Researcher: The target is the Pcc1-like subunit of the KEOPS complex from a Thermoprotei archaeon, possibly one domain of it.

Target sequence: MHKVELAIEIPERKLLKSLYQSLQAECKAPVDRSGRNIVTVRIVNKNLLISITSKNISNLRAVTNTYLYLIYAALSTLEAVNKY

Starting design, a nanobody numbered sequentially along its chain: QVQLQESGGGLVQPGGSLRLSCAASGSISSGNSIGWYRQAPGKQREPVAISMSGGVKIYAEPVKGRFTISRDNAQNKVYLQMNSLKPEDTAVYYCWLMDLVTQEESWGQGTQVTVSS

Backbone model:
Amino acid sequence: MHKVELAIEIPERKLLKSLYQSLQAECKAPVDRSGRNIVTVRIVNKNLLISITSKNISNLRAVTNTYLYLIYAALSTLEAVNKY
Amino acid sequence: QVQLQESGGGLVQPGGSLRLSCAASGSISSGNSIGWYRQAPGKQREPVAISMSGGVKIYAEPVKGRFTISRDNAQNKVYLQMNSLKPEDTAVYYCWLMDLVTQEESWGQGTQVTVSS
Repeated sequence: MHKVELAIEIPERKLLKSLYQSLQAECKAPVDRSGRNIVTVRIVNKNLLISITSKNISNLRAVTNTYLYLIYAALSTLEAVNKY
Repeated sequence: QVQLQESGGGLVQPGGSLRLSCAASGSISSGNSIGWYRQAPGKQREPVAISMSGGVKIYAEPVKGRFTISRDNAQNKVYLQMNSLKPEDTAVYYCWLMDLVTQEESWGQGTQVTVSS
């Protein structure tokens, strides 16, 4: 089993909760039901901690890239309007 | 495709610091994630630090608090400031960019970092 743990630093706290909810929904209903890929997301000290466990490195990279895309998509939807 | 060139690697004593730089051949847009992976001898390539839009930064747990990623879009560069270096940080460090829409990846050639007394 291969594992990576990533700490996500988000500059605005309101984005933290929204992003957490989006990522948690994905973790609870994964398309891979075999148990080959296990993803958990927690809020730790105002950061998101994502833990990804996979049976091989190719899957580990693929799942990691999927979550990077999910973060990007969620941020694009929640984009805050700049005052200036 | 985007070409990436790393610099700043070298030999340093435990507790020391290094700053890695990566120059990109094209513009780095908000739809890109850019950052650093590393590969130690006999180990698999693993993520180290990633910069995304909106000021979001992602760190592997073993480097959190010691490494800082920064991004200069005007100069098409990304930096990795590595402090409090440990022997376990010894690896080839690769600059990495992914277009988040197309999911196309670009890799640099790598720069060696060796932490040894």

Structures and binding effects here are all computed, so read them as model predictions, not experimental findings.

Does the variant with serine 33 to asparagine, serine 53 to threonine and tyrosine 59 to lysine outperform the parent, here the starting design, at binding?

Modeller: No, it is predicted to underperform, so the starting design stays the parent. In CDR1, Ser33 only grazes the target's Leu68, and Asn33 only grazes its Tyr72. In CDR2, Thr53 gains packing on the target's Leu75 and a hydrogen bond to Glu79. Lys59 keeps tyrosine's backbone pairing with the target's Ala7 and adds a salt bridge to Glu9. Against that, Met98 and Leu100 in CDR3 both lose their packing on the target's Leu68. That loss may matter, but three substitutions came together and the contacts don't settle which one hurts.

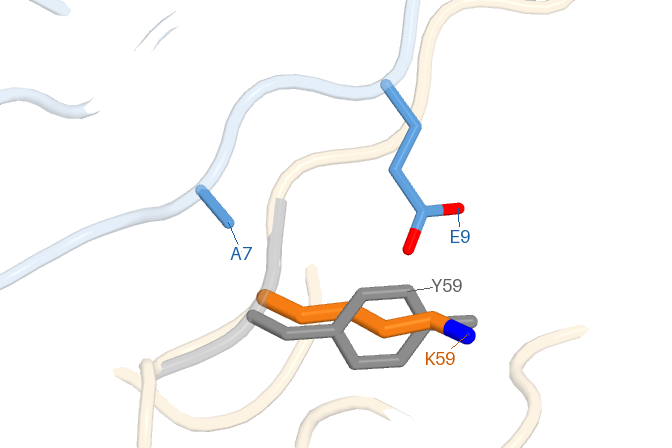
Tyrosine 59 to lysine beside target residues Ala7 and Glu9, with the old side chain in gray, the new one in orange and the target's residues in blue. These views use one predicted model apiece and draw its polar contacts as dashes; the text follows the consensus of the predictions, so the two can differ.

Researcher: If the binder carried leucine 100 to histidine, would its binding to the target get stronger?

Modeller: Yes, it is predicted to get stronger, and this design becomes the parent. Residue 100 is in CDR3, facing a target helix. Leu100 packs on the target's Leu68 and Tyr72; His100 keeps both and adds Tyr69. A plausible reason is that an aromatic, polar ring suits a patch containing two tyrosines better than a purely greasy chain does. The gain comes even though nearby Met98 loses its packing on the target's Asn65 and Leu68.

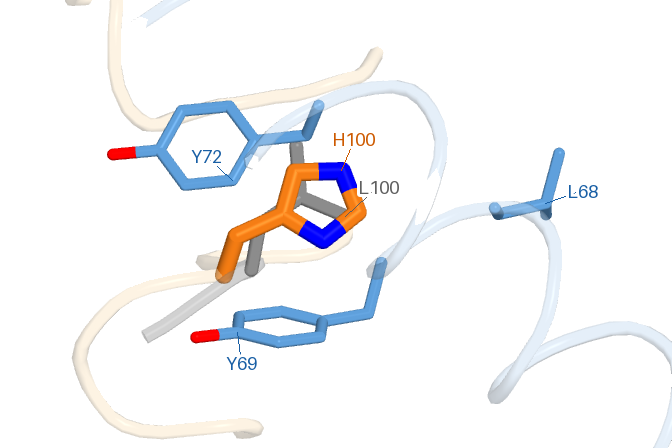
Leucine 100 to histidine, with target residues Leu68, Tyr69 and Tyr72.

Researcher: Tell me what glycine 31 to aspartate, glycine 54 to arginine and lysine 57 to arginine, made together, do to affinity for the target.

Modeller: They raise it, according to the prediction, and all three are carried forward into the new parent. Gly31, in CDR1, merely brushes the target's Tyr72, whereas Asp31 packs on it and hydrogen-bonds to it. Gly54, in CDR2, has only a faint contact with Pro11; Arg54 reaches a salt bridge with the target's Glu12 and packs on Leu75. Residue 57 keeps its backbone pairing with the target's Glu9, and arginine adds a salt bridge to that same residue. The likely theme is positive charge meeting an acidic edge, though the joint result can't say how much each substitution contributes.

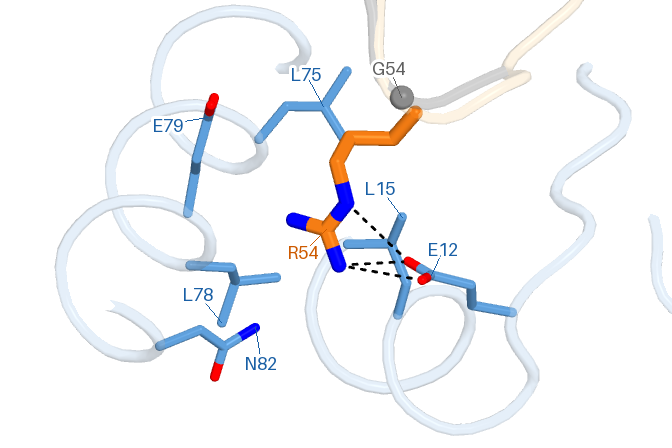
Glycine 54 to arginine, near target residues Glu12, Leu15, Leu75, Leu78, Glu79 and Asn82.

Researcher: Does arginine 57 to aspartate weaken the interaction between the binder and the target?

Modeller: Yes, it is predicted to weaken it by a large margin, so the parent keeps Arg57. The backbone pairing with the target's Glu9 survives, but the salt bridge is gone and a negative side chain now sits close to a negative glutamate. Repulsion between like charges is the probable cause. Val56 next door also loses its packing on the target's Ile10.

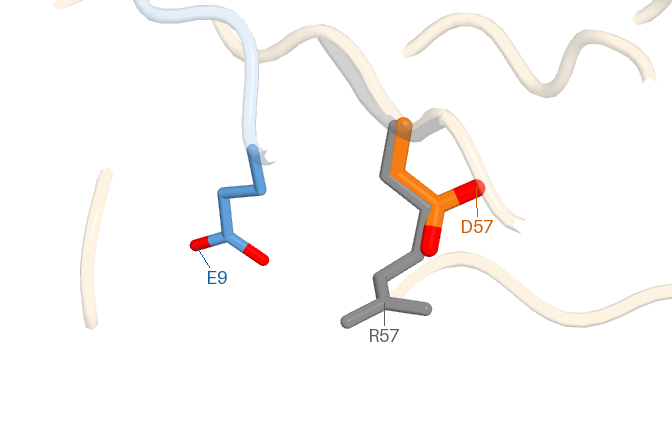
Arginine 57 to aspartate, facing target residue Glu9.

Researcher: Does the design with aspartate 31 to glutamate, serine 53 to tyrosine and valine 56 to leucine outperform the parent at binding?

Modeller: No, the prediction has it underperforming, and the parent is unchanged. Glu31 still packs on the target's Tyr72 but loses the hydrogen bond that Asp31 makes. Tyr53 gains packing on the target's Leu75 and Glu79 plus a hydrogen bond to Glu79, where Ser53 only grazes Leu75. Leu56 stays on Leu75 but trades Ile10 for Ile8. Meanwhile, Arg54 loses both its salt bridge with the target's Glu12 and its packing on Leu75. Losing those arginine contacts may outweigh what Tyr53 gains, but the three substitutions can't be separated.

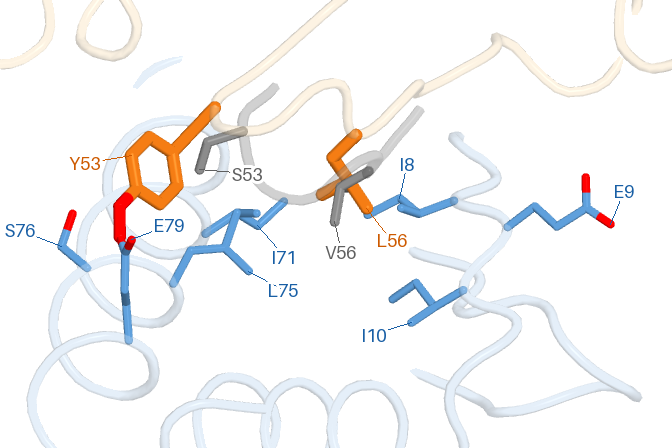
Valine 56 to leucine and serine 53 to tyrosine, with target residues Ile8, Glu9, Ile10, Ile71, Leu75, Ser76 and Glu79.

Researcher: If the binder carried arginine 57 to leucine, would its binding get stronger?

Modeller: No, binding is predicted to stay about the same, so the parent stands. Leu57 gives up the salt bridge with the target's Glu9 and keeps only the backbone pairing. Set beside the aspartate result, this suggests that avoiding a negative charge here matters more than supplying a positive one.

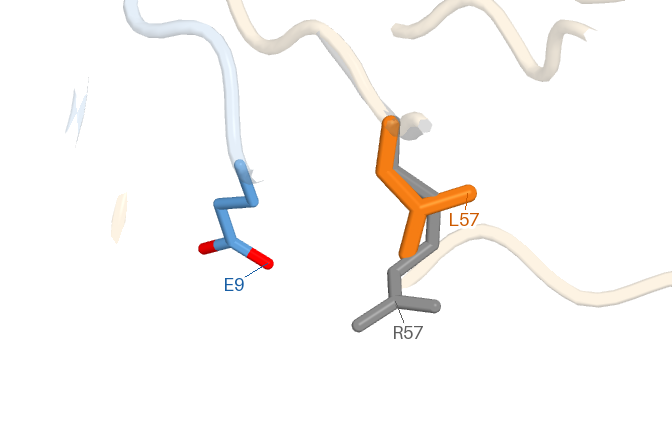
Arginine 57 to leucine, next to target residue Glu9.

Researcher: Tell me what glutamate 105 to aspartate does to affinity for the target.

Modeller: It leaves the predicted affinity about unchanged, and the parent keeps Glu105. This CDR3 residue forms a salt bridge with the target's Arg61, and the shorter aspartate still forms it. The likely reason is that the negative charge is preserved.

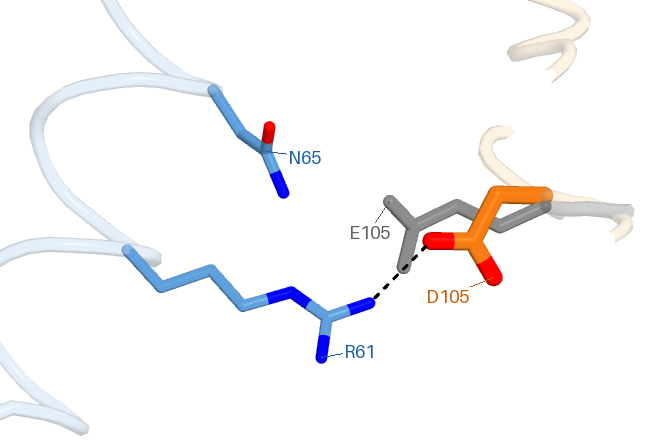
Glutamate 105 to aspartate, with target residues Arg61 and Asn65.

Researcher: Does histidine 100 to leucine, the reversal of the earlier substitution, weaken the interaction now that the rest of the parent has changed?

Modeller: Yes, it is predicted to weaken it, so His100 stays. Leu100 packs only on the target's Tyr72, losing Leu68 and Tyr69. Arg54 also loses its packing on Leu75. Histidine is therefore favored over leucine in both backgrounds, which fits the idea that an aromatic ring suits this patch.

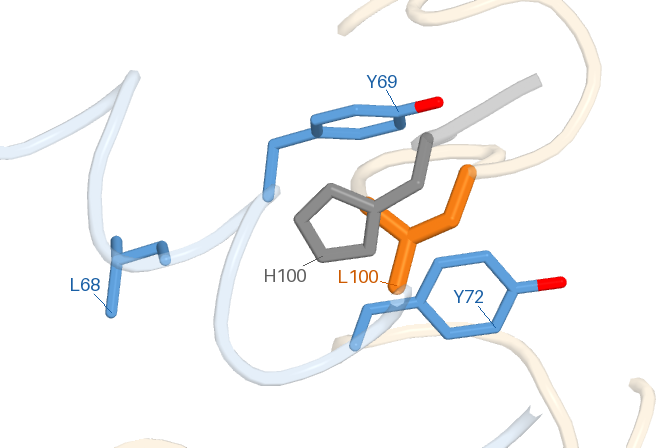
Histidine 100 to leucine, with target residues Leu68, Tyr69 and Tyr72.

Researcher: Does the design with serine 29 to tyrosine, serine 53 to alanine and histidine 100 to glutamate outperform the parent?

Modeller: No, it is expected to underperform, and the parent remains. Residue 29, in CDR1, has no steady target contact as serine or as tyrosine, and residue 53 only skims Leu75 either way. Glu100 still packs on the target's Tyr72, with a hydrogen bond to it from the binder's backbone, and gains a hydrogen bond to Ser76, but it leaves Leu68 and Tyr69. Gln103 picks up Tyr69, while Asp31 loses its contacts with Tyr72 and Pro47 loses its packing on Val4. The missing ring at position 100 is a reasonable suspect, though not an isolated one.

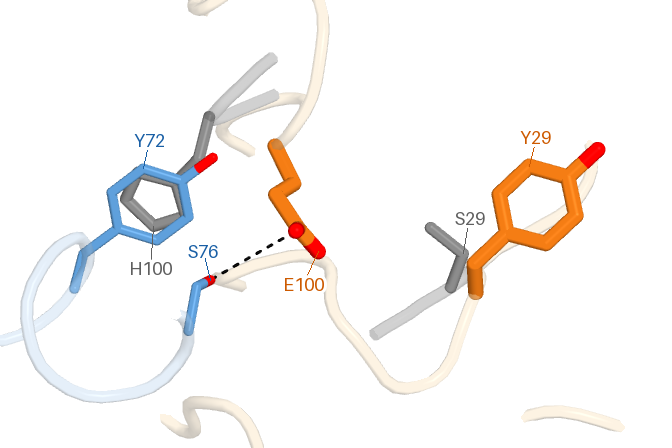
Histidine 100 to glutamate and serine 29 to tyrosine, the old binder laid onto the new pose, with target residues Tyr72 and Ser76.

Researcher: If the binder carried serine 53 to tyrosine, arginine 54 to alanine and tyrosine 59 to tryptophan, would its binding get stronger?

Modeller: No, it is predicted to become far weaker, and none of the three is kept. Tyr53 again gains packing on the target's Leu75 and Glu79 and a hydrogen bond to Glu79. Ala54 drops the salt bridge with Glu12 and the packing on Leu75, leaving a faint touch on Pro11. Trp59 keeps the backbone pairing with Ala7 but no longer packs on Glu9. Losing the arginine's charge and reach probably contributes, but the substitutions came as a group.

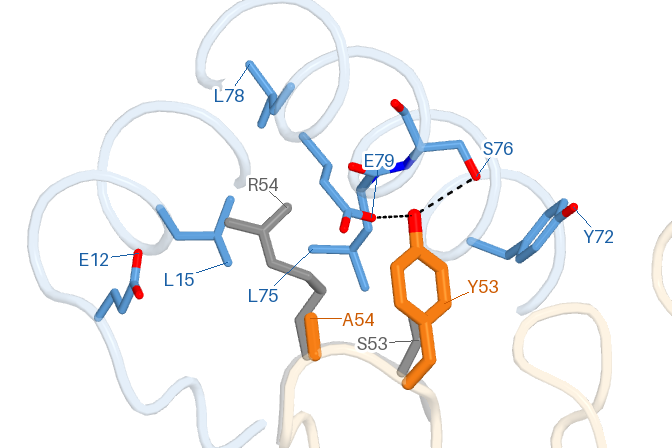
Arginine 54 to alanine and serine 53 to tyrosine, with target residues Glu12, Leu15, Tyr72, Leu75, Ser76, Leu78 and Glu79.

Researcher: Tell me what isoleucine 50 to tryptophan does to affinity for the target.

Modeller: It leaves it about unchanged in the prediction, so the parent keeps Ile50. In CDR2, Ile50 packs on the target's Leu68; Trp50 does too, and adds Leu6 and Thr64. The contacts don't explain why the extra ones bring no gain.

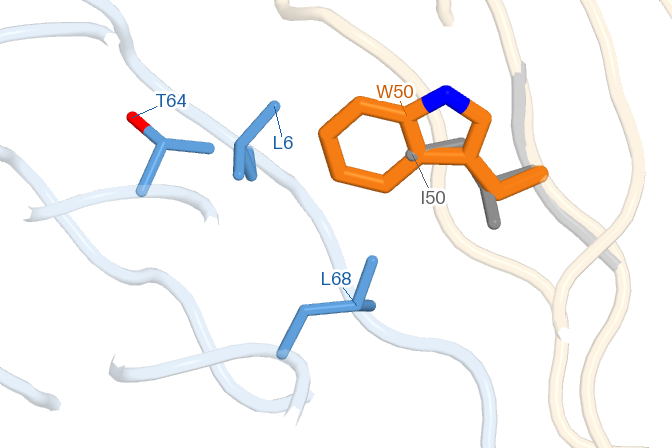
Isoleucine 50 to tryptophan, with target residues Leu6, Thr64 and Leu68.

Researcher: Does combining asparagine 32 to glutamate, arginine 57 to threonine and methionine 98 to leucine weaken the interaction?

Modeller: No, the interaction is predicted to be essentially unaffected, and the parent stands. Residue 32, in CDR1, has no steady target contact before or after. Thr57 replaces the salt bridge to the target's Glu9 with a hydrogen bond and keeps the backbone pairing. Leu98 packs on Asn65, which Met98 only grazes, and Glu105 gains a hydrogen bond to that asparagine. Like Leu57, Thr57 is uncharged, so the result fits a position that tolerates neutral side chains, although opposing effects could be hidden in the group.

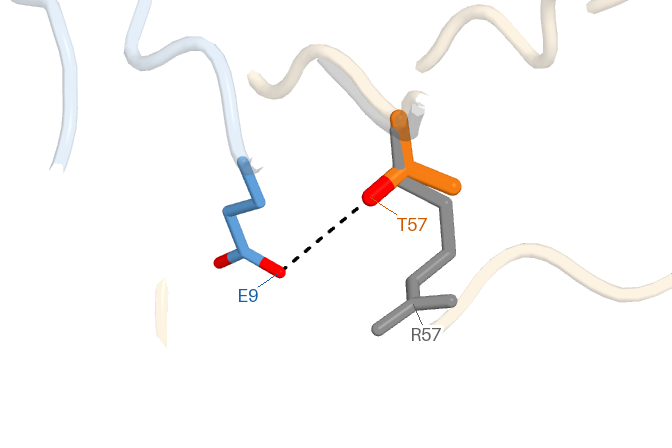
Arginine 57 to threonine, beside target residue Glu9.

Researcher: Does tyrosine 59 to valine outperform the parent at binding?

Modeller: No, the two are predicted to perform about alike, and Tyr59 stays. Val59 loses the packing on the target's Glu9 but keeps the backbone pairing with Ala7. Since that pairing comes from the backbone, it probably depends little on which side chain is present.

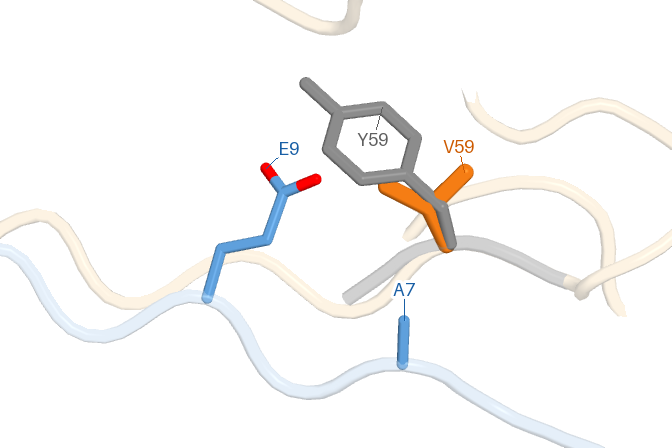
Tyrosine 59 to valine, with target residues Ala7 and Glu9.

Researcher: If the binder carried aspartate 31 to isoleucine, would its binding get stronger?

Modeller: No, it is predicted to stay about the same, so the parent keeps Asp31. Ile31 loses the hydrogen bond to the target's Tyr72 but still packs on it. Packing may be enough at this spot, with the hydrogen bond adding little.

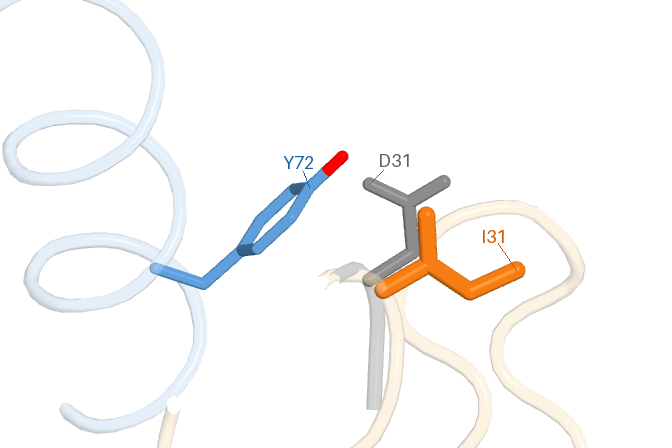
Aspartate 31 to isoleucine, against target residue Tyr72.

Researcher: Tell me what tyrosine 59 to histidine does to affinity.

Modeller: It leaves the predicted affinity about where it was, and the parent is unchanged. As with valine, His59 keeps the backbone pairing to the target's Ala7 and loses the packing on Glu9. That packing seems to be worth little.

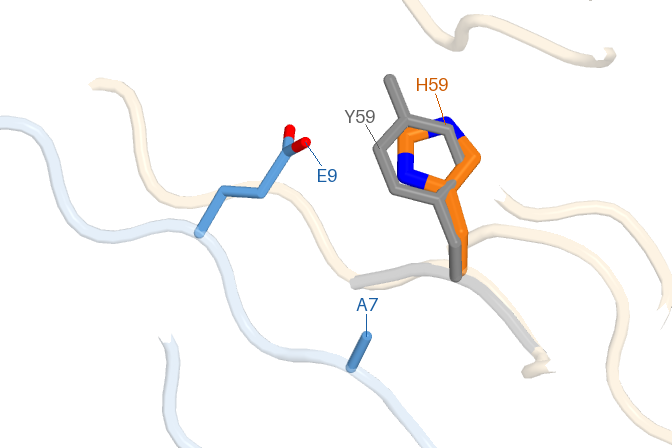
Tyrosine 59 to histidine, with target residues Ala7 and Glu9.

Researcher: Does tyrosine 59 to arginine weaken the interaction between the binder and the target?

Modeller: No, it is predicted to be essentially unaffected, so Tyr59 remains. Arg59 also keeps the backbone pairing with Ala7 and loses the packing on Glu9. Despite its positive charge, it forms no salt bridge with that glutamate in the model, which may be why it brings no benefit.

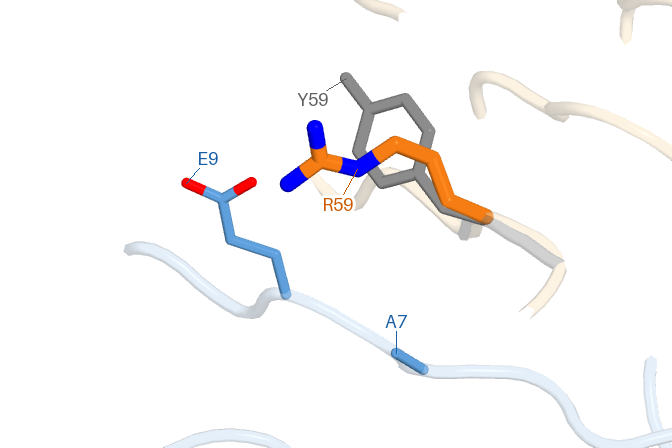
Tyrosine 59 to arginine, with target residues Ala7 and Glu9.

Researcher: Does serine 53 to glycine outperform the parent?

Modeller: No, they are predicted to perform about alike, and Ser53 is retained. Either residue only grazes the target's Leu75, so there is little side-chain contact to lose.

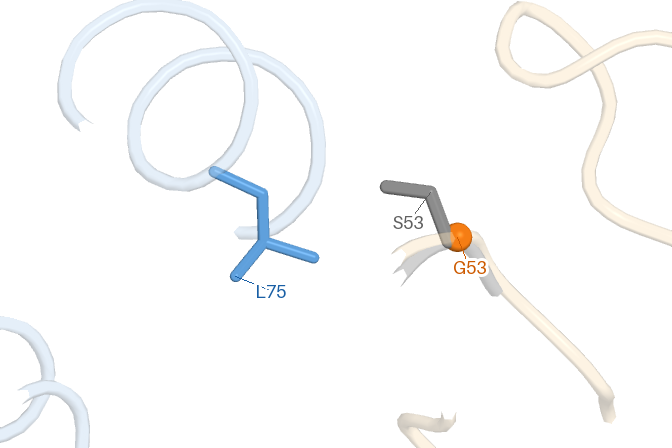
Serine 53 to glycine, near target residue Leu75.

Researcher: If the binder carried serine 30 to aspartate, would its binding get stronger?

Modeller: No, it is predicted to stay about the same, and the parent keeps Ser30. This CDR1 serine lightly touches the target's Tyr72 and Glu79. Asp30 puts a like charge near Glu79, yet no clear penalty appears, perhaps because the contact is so slight.

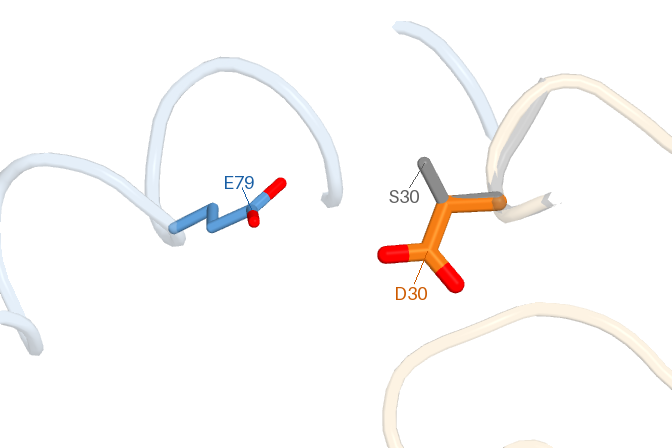
Serine 30 to aspartate, near target residue Glu79.

Researcher: Which design is best overall?

Modeller: The parent that has stood since the three-way substitution. It differs from the starting design by aspartate 31, arginine 54, arginine 57 and histidine 100, and is predicted to bind far better than that start.

Final design: QVQLQESGGGLVQPGGSLRLSCAASGSISSDNSIGWYRQAPGKQREPVAISMSRGVRIYAEPVKGRFTISRDNAQNKVYLQMNSLKPEDTAVYYCWLMDHVTQEESWGQGTQVTVSS

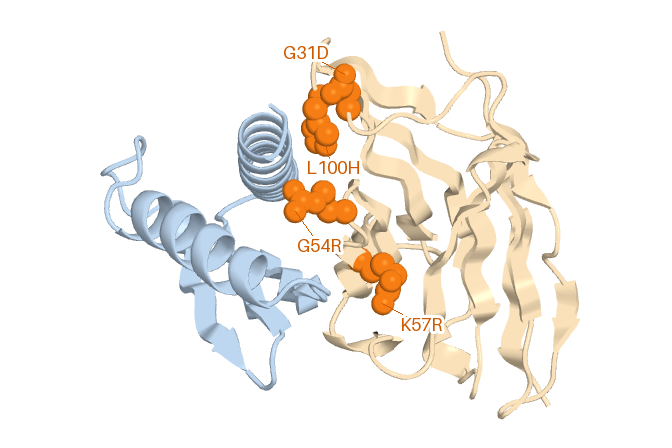
The whole final complex, target in pale blue and binder in pale orange, with the side chains that differ from the starting design as orange spheres.

Researcher: What does this target want from a binder?

Modeller: The predictions favor an aromatic, polar side chain at position 100, against the target's Leu68, Tyr69 and Tyr72. Histidine beats leucine there in two direct comparisons, and glutamate appears only in a weaker group.

At position 57, beside the target's Glu9, they favor avoiding negative charge. Aspartate is the clearest failure, while leucine alone and threonine in a group hold level with arginine. At position 54, they favor a long, positive side chain reaching Glu12 and Leu75, with the caution that arginine's arrival and its removal were both tested only in groups.

Position 105 calls for an acid to pair with the target's Arg61; glutamate and aspartate serve equally, and nothing else was tried. Position 31 should pack on Tyr72, where aspartate and isoleucine do equally well. Position 59 mainly supplies backbone pairing to Ala7 and tolerates valine, histidine or arginine. Position 50 accepts isoleucine or tryptophan against Leu68.

Around these, Met52, Val56, Ile58 and Pro47 give the target's greasy surface a greasy partner. Of these, only Val56 was varied, and only within a group. Finally, added contacts are not a goal in themselves: tyrosine 53 gains several, yet both groups containing it are predicted to bind less well.